Shaping a minibinder to a YbaK domain

The target is a YbaK/aminoacyl-tRNA synthetase-associated domain-containing protein from unclassified Candidatus Omnitrophota. Its site mixes greasy side chains with hydroxyls, charges and exposed loop backbone. A 65-residue helical binder must cover the nonpolar parts without stranding polar groups that would otherwise bond to water. All structures here are computed, and every change in binding is a prediction rather than a measurement.

Target sequence: MKTVNTLYDFLMEKHVPFQTIPHQKTYTALSTANEEHVPPRQVAKAVIVKADGTDVMVVIPANRMLNLFKLSDALGTTSIKVEEEREFKELFPGCELGAMPPIGSLYDMPSIVDVRLTENKEIFFNGGTHKESVKIATADFLRISEAEIADLVAE

Starting binder: MEFIRQFVRQQLVSEESLLEDPETFIRDLKEQARDHLRDPDAREILAMSDEELYEYLTRNKELFQ

Modelled complex:
């Protein structure tokens, strides 16, 4: 049975080399980093926000918290809130909640990436389940995401 | 406490996550707090013992809403 719109098919179509890393089930991006013995700054997580009525994927390091004022300023928007599970779950078919690949273009969703992630040579992220991570070169991630880059995290 | 509310929302954890694996939940929360020491809430979280923090979390269920 073919799976529709999978992360692996997307990466292969975009000619992005990737490594898959199976791991025990985790509940947070921080736990994933710890299970993989990867510095949390190299693990990307997706936070879904509603910005002036538009769903936006915000991508930040696993060890950081989103600063909504910095985000509002970067997007030029006046109304921003972090979406609840019930608001965004239908936007990511086939993904376990909280394990969404942080690639907005995979889901036709505008995205913005915290500048600190660009300082890594490679990034890790959940591959659609809480039992699997994917590693790709940061340059490839930025190319396929086509995301804006800004300072987005709380101090 | 807003720091905890944002942790819950941004890490997509729940009261169920806390009850299933309280040790991991508390470790992750404190780890995030250590990265945000300018926030007085983070300092307050780090001042609590794990047991005190668990009791705080279970008594304040609105943090998970």
């Amino acid at each position: 049975m073919k799976t529709v719109n999978t992360l692996y098919d997307f990466l292969m179509e975009k000619h992005v080399p990737f490594q898959t890393i199976p791991h025990q089930k985790t509940y947070t991006a921080l736990s994933t980093a710890n299970e993989e013995h990867v510095p949390p700054r190299q693990v990307a997580k997706a936070v879904i926000v509603k910005a002036d009525g538009t769903d936006v994927m915000v991508v930040i390091p696993a060890n950081r918290m989103l600063n909504l004022f910095k985000l509002s300023d970067a997007l030029g928007t006046t109304s921003i809130k972090v979406e609840e599970e019930r608001e965004f779950k239908e936007l990511f078919p086939g993904c376990e909640l909280g394990a969404m690949p942080p690639i907005g273009s995979l889901y036709d969703m505008p995205s913005i990436v915290d500048v600190r992630l660009t300082e890594n040579k490679e990034i890790f992220f959940n591959g659609g389940t809480h039992k699997e991570s994917v590693k790709i070169a940061t340059a490839d991630f930025l190319r396929i995401s086509e995301a804006e880059i800004a300072d987005l995290v709380a101090e | 406490m807003e720091f905890i509310r944002q942790f819950v929302r941004q890490q997509l954890v729940s009261e169920e996550s806390l009850l299933e694996d309280p040790e991991t939940f508390i470790r992750d929360l404190k780890e995030q707090a250590r990265d945000h020491l300018r926030d007085p809430d983070a300092r307050e979280i780090l001042a609590m013992s794990d047991e005190e923090l668990y009791e705080y979390l279970t008594r304040n269920k609105e943090l998970f809403q």

Each variant is compared with its parent, the best design up to that point.

The first variant changes D to E at position 35 and R to Y at position 38. D35 hydrogen bonds to target N63, and R38 lies against target E155. Predicted affinity is essentially unchanged, so the parent stays. Both new residues touch the same partners, though the hydrogen bond is gone.

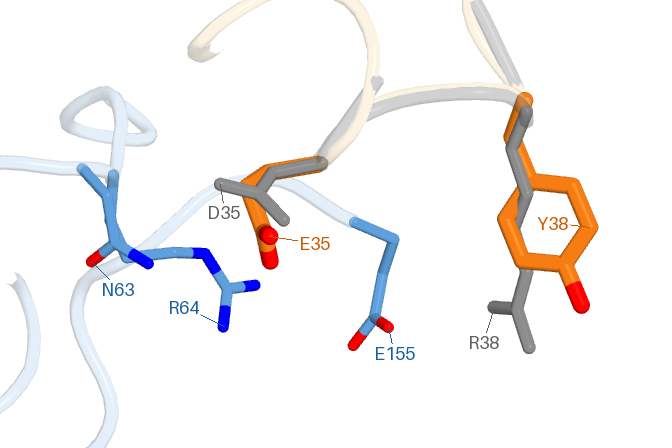
D to E at 35 and R to Y at 38 near target N63, R64 and E155, with old side chains gray, new ones orange and target residues blue. In every panel, a dashed line is a polar contact in that particular model; a bond that most other predictions lack is treated as absent in the text.

Next come V to L at position 13, D to N at 28 and D to G at 35. V13 grazes target Y27 and T28, D28 in helix 3 hydrogen bonds to target T28 and S31, and D35 bonds to target N63. Predicted binding is weaker, and the variant is dropped. It has no reliable modelled placement; losing the carboxylates may hurt, but the mutations cannot be separated.

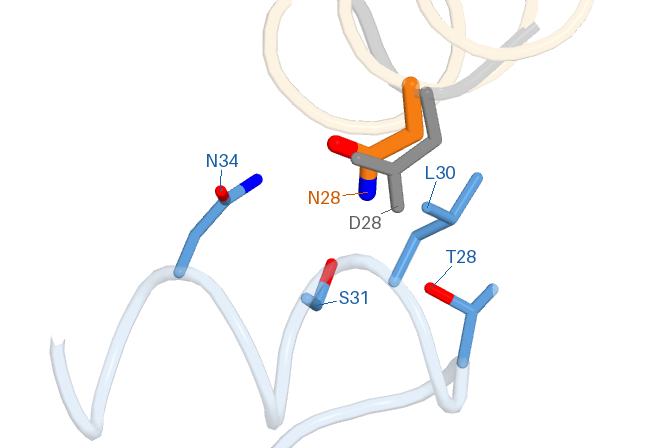
D to N at 28, overlaid on the parent's pose, with target T28, L30, S31 and N34.

Another variant changes Q to A at position 10, in helix 1. This glutamine rests on target V47 and L66 and hydrogen bonds to the L66 backbone. Predicted affinity decreases, and Q10 stays. The docking becomes uncertain, probably because a methyl group can neither fill the space nor make the bond.

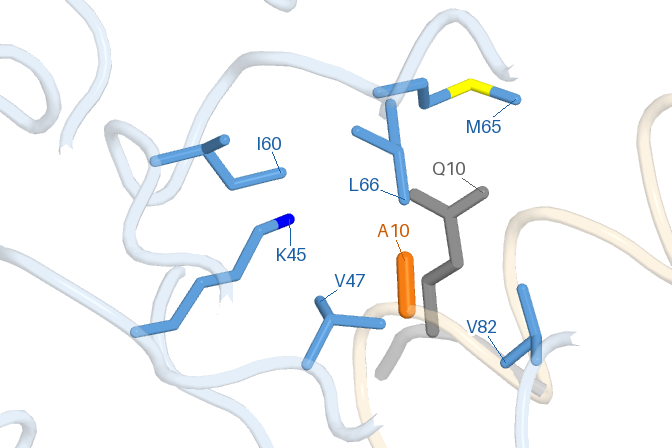
Q to A at 10, with target K45, V47, I60, M65, L66 and V82.

A helical turn earlier, Q to I at position 6 replaces a residue lying against target M65. The parent is kept, as predicted binding is weaker. No dependable pose emerges to explain why, although isoleucine would seem a reasonable neighbor for methionine.

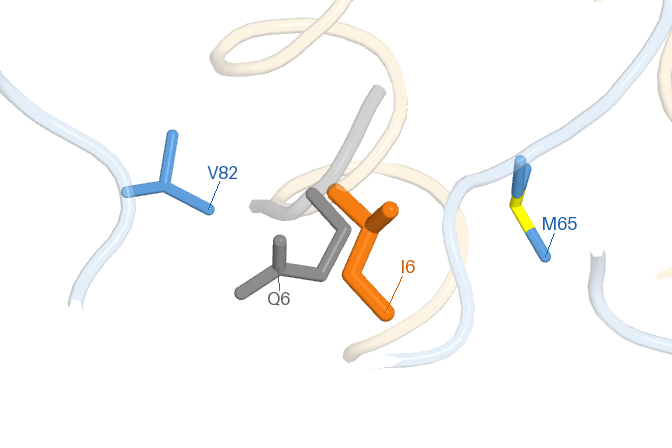
Q to I at 6, with target M65 and V82.

S to M at position 17, in helix 2, is paired with T to I at 24, in helix 3. The old residues only brush target Y27 and S31, respectively. Predicted affinity increases, making this the new parent. M17 now lies against the target tyrosine, while I24 remains peripheral. Methionine covering an aromatic ring is a plausible source of the gain, but neither mutation is tested alone.

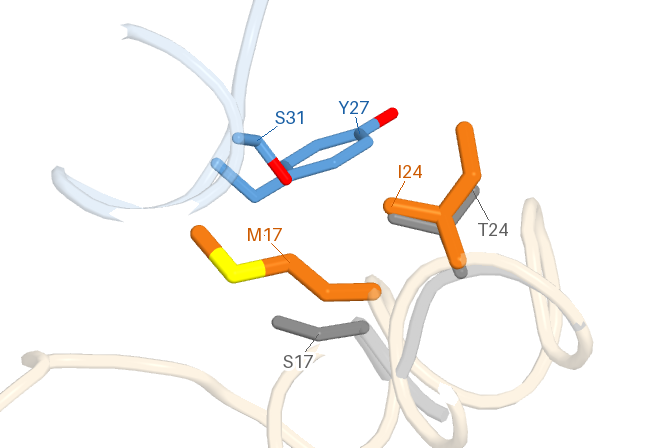
S to M at 17 and T to I at 24, with target Y27 and S31.

L to F at position 63 alters a loop residue with no lasting target contact. Predicted binding is about the same, and the mutation is left behind. The phenylalanine also stays clear of the target.

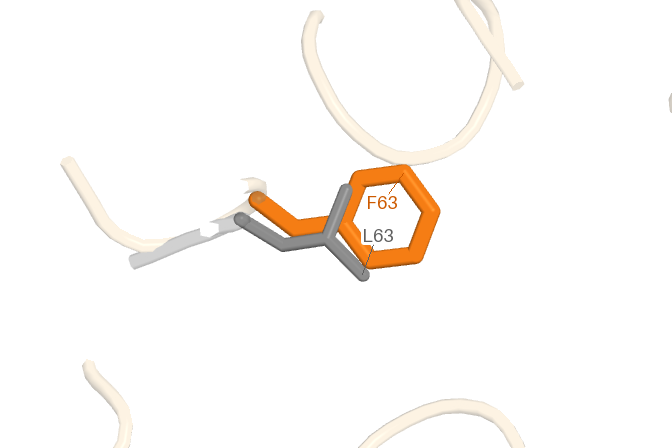
L to F at 63, with no target residue near enough to draw.

The following variant combines F to I at position 3 and D to Y at 21. F3 sits on target M65, while loop residue D21 has no steady partner. Predicted affinity falls, and neither is kept. The complex is not convincingly placed; loss of the ring beside the methionine is one possible cause.

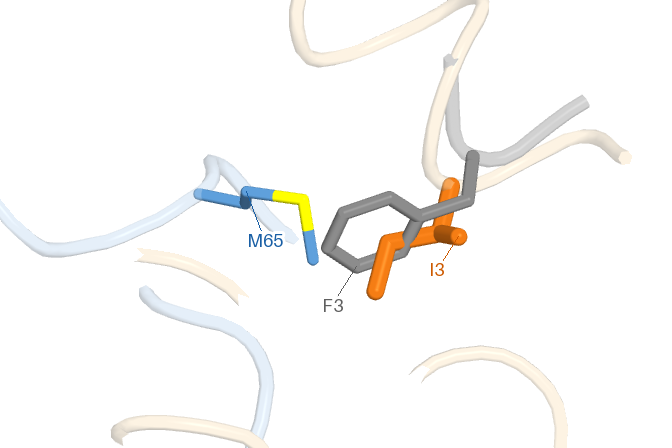
F to I at 3, with target M65.

Q to D at position 10 comes with R to Q at 27 and D to W at 28. Q10 bonds to the target L66 backbone, R27 to target S31, and D28 to target T28 and S31. Predicted binding is much weaker, so the parent stands. Without a trustworthy pose blame is hard to assign, but polar anchors on both helices change at once.

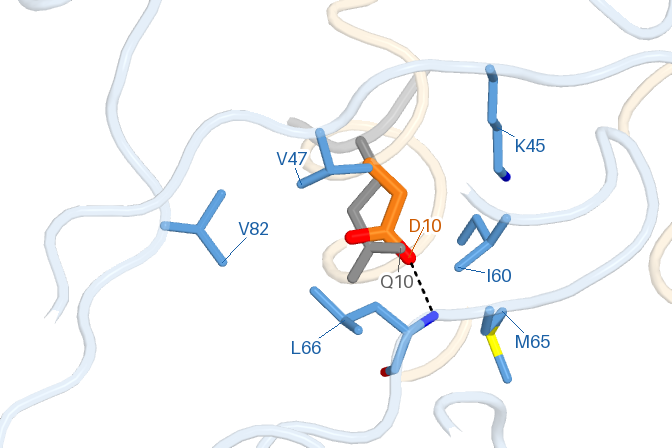
Q to D at 10, with target K45, V47, I60, M65, L66 and V82.

Then D becomes K at position 21 and A at position 28. D21 has no consistent contact, whereas D28 bonds to target T28 and S31 and touches L30. Predicted affinity drops sharply, and the variant is discarded. Its placement is unresolved. Alanine cannot accept bonds from the target's hydroxyls, though the lysine may also contribute.

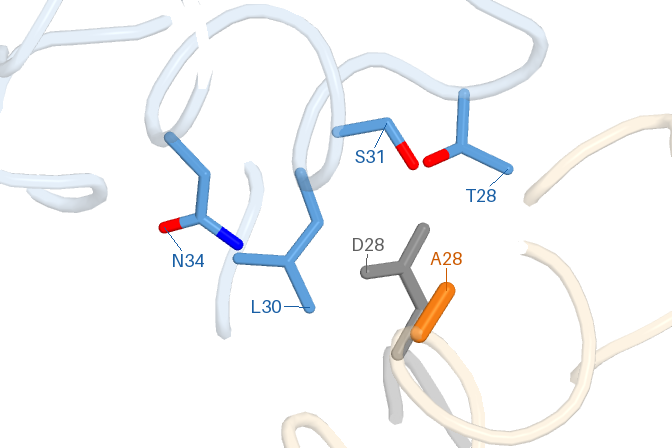
D to A at 28, with target T28, L30, S31 and N34.

Q to N at position 11 shortens a helix 1 side chain that touches target T28 and K45 and bonds to the backbone of target A29 and A62. Predicted binding is much stronger, and this becomes the parent. N11 trades those contacts for a hydrogen bond to target K45, while binder Q6 regains target M65 and binder Q32 bonds to the target R64 backbone. The shorter amide may let the whole binder settle more comfortably.

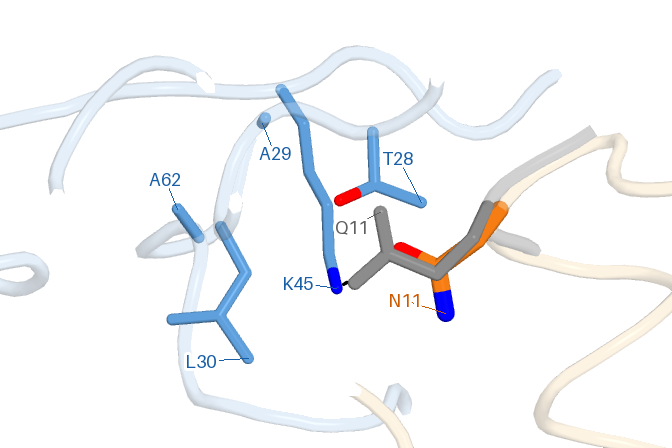
Q to N at 11, with target T28, A29, L30, K45 and A62.

In the loop after helix 3, H to R at position 36 replaces a ring that touches target R64, M65, A154 and E155 and bonds to the M65 backbone. Predicted affinity decreases, so H36 remains. The arginine retains only target M65. A long, flexible cation probably fits less well than a compact ring, particularly near target R64.

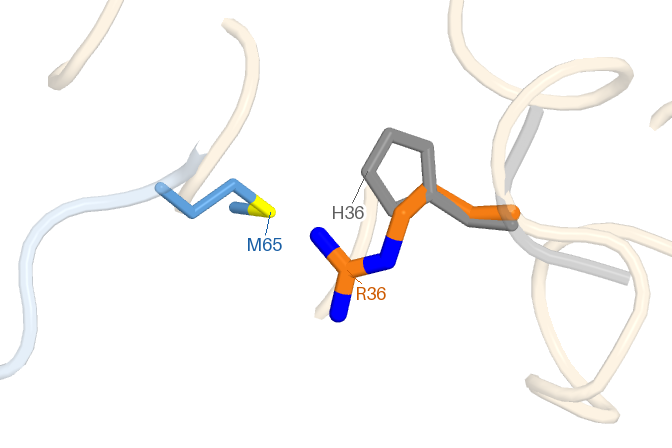
H to R at 36 beside target M65, with the parent overlaid on the new pose.

The next variant carries F to M at position 3, L to M at 12 and D to S at 28. F3 contacts target M65, L12 contacts target F88, and D28 bonds to target T28 and S31. Much weaker predicted binding rules it out. M3 keeps its partner and M12 extends to target G98 and M100, but S28 hardly reaches the target, and binder R27 loses its bond to target S31. The missing hydrogen bonds are the likeliest cause, though not an isolated one.

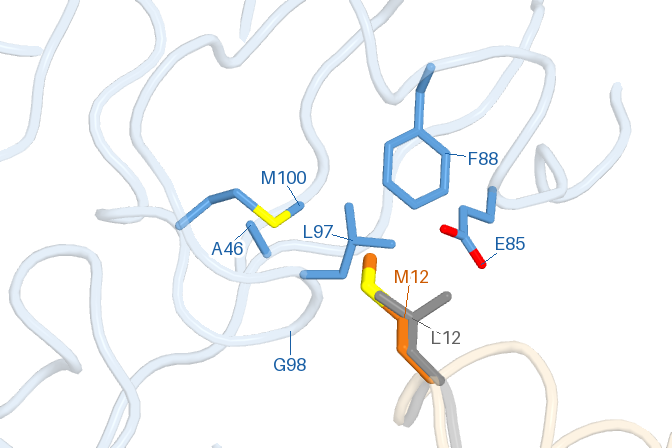
L to M at 12, with target A46, E85, F88, L97, G98 and M100.

Q to L at position 10 exchanges the amide that bonds to the target L66 backbone amid V47 and M65. Predicted affinity decreases greatly, and the parent is retained. Leucine touches all these target residues and adds V82, but cannot hydrogen bond. Together with the alanine result, this suggests that the polar tip matters more than added greasy contact.

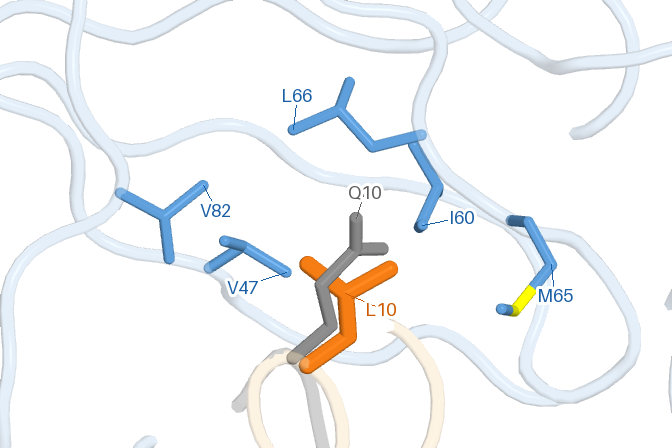
Q to L at 10, with target V47, I60, M65, L66 and V82.

E to S at position 31 accompanies L to M at 37. Binder E31 touches target L30 and bonds to target N34, while L37 skims target E155. Predicted binding hardly moves, and the parent stays. Both replacements make only glancing contact, so the bond to target N34 appears dispensable.

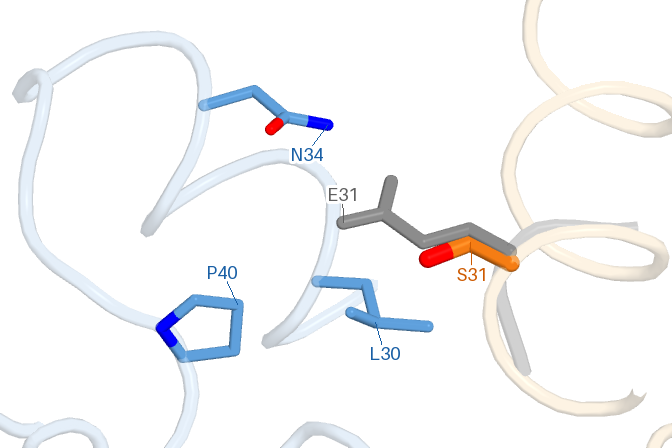
E to S at 31, with target L30, N34 and P40.

On helix 3, Q to F at position 32 replaces a residue touching target N63 and M65 and bonding to the R64 backbone. Predicted binding is stronger, and F32 is carried forward. The ring contacts target L30 and M65, and nonpolar packing there probably outweighs the lost bond. Elsewhere, binder F7 and N11 meet target T28, while binder E20 and D21 lose hydrogen bonds to target Y27.

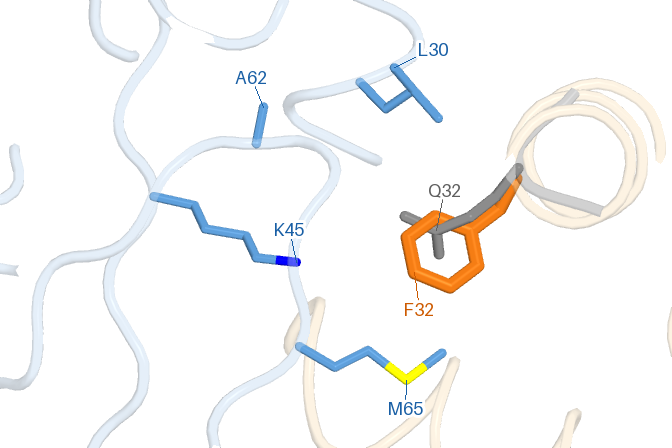
Q to F at 32 with target L30, K45, A62 and M65, the parent overlaid on the new pose.

R to I at position 9 is then combined with F to Y at 32. R9 is at the fringe of target V47 and V82, and F32 rests on target L30 and M65. Predicted affinity declines, and neither is adopted. I9 settles on target V82, but Y32 makes only faint contact and binder N11 loses its bond to target K45. The added hydroxyl may be awkward in this nonpolar spot, although the isoleucine could share responsibility.

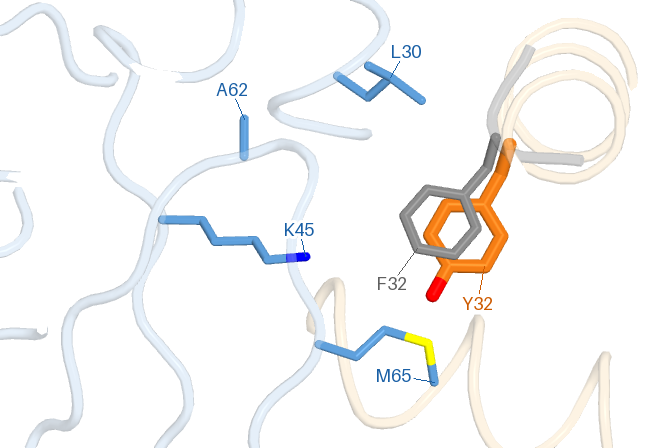
F to Y at 32, with target L30, K45, A62 and M65.

Another combination changes D to E at position 35, H to F at 36 and K to P at 61. In this parent D35 touches target L30, H36 touches target M65 and bonds to the N63 backbone, and K61 makes no regular contact. Predicted affinity increases, and all three are kept. Binder E35 reaches target N63 with a hydrogen bond, F36 lies against target R64 and M65, and P61 stays off the interface. Longer reach and a nonpolar ring may both help, but their shares are unknown.

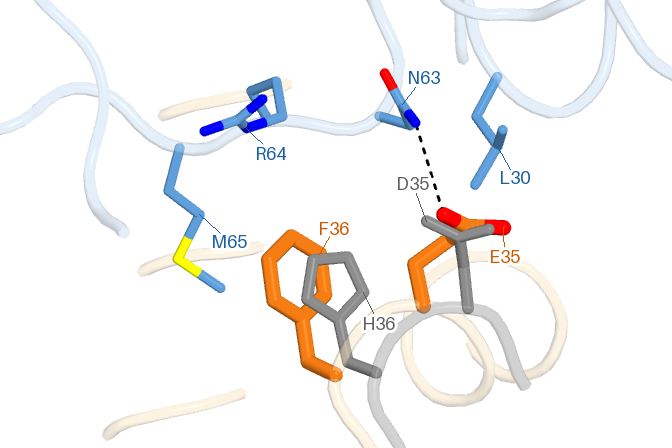
H to F at 36 and D to E at 35, with target L30, N63, R64 and M65.

This is the best design overall, with a confidently modelled interface and much stronger predicted binding than the start.

Final binder: MEFIRQFVRQNLVSEEMLLEDPEIFIRDLKEFAREFLRDPDAREILAMSDEELYEYLTRNPELFQ

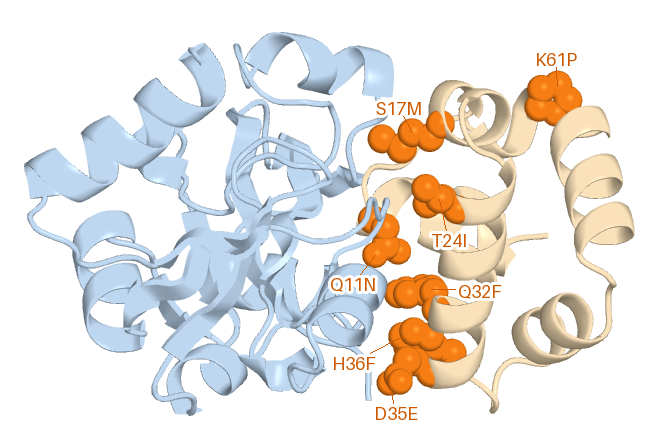
The final complex, with the target pale blue, the binder pale orange and side chains that differ from the start as orange spheres.

The predictions favor well-placed polar anchors flanked by nonpolar packing. Binder position 10 wants glutamine for the target L66 backbone, and 11 the shorter asparagine for target K45. Aspartate at 28 suits the target's T28 and S31 region: every variant replacing it has weaker predicted binding, though each carries other mutations. Phenylalanine at 32 suits target L30 and M65. With less direct support, the predictions also favor phenylalanines at 3 and 36 around target M65, methionine at 17 and isoleucine at 24 against target Y27, and glutamate at 35 for target N63. They argue against alanine or leucine at 10, isoleucine at 6, arginine at 36 and, more tentatively, tyrosine at 32.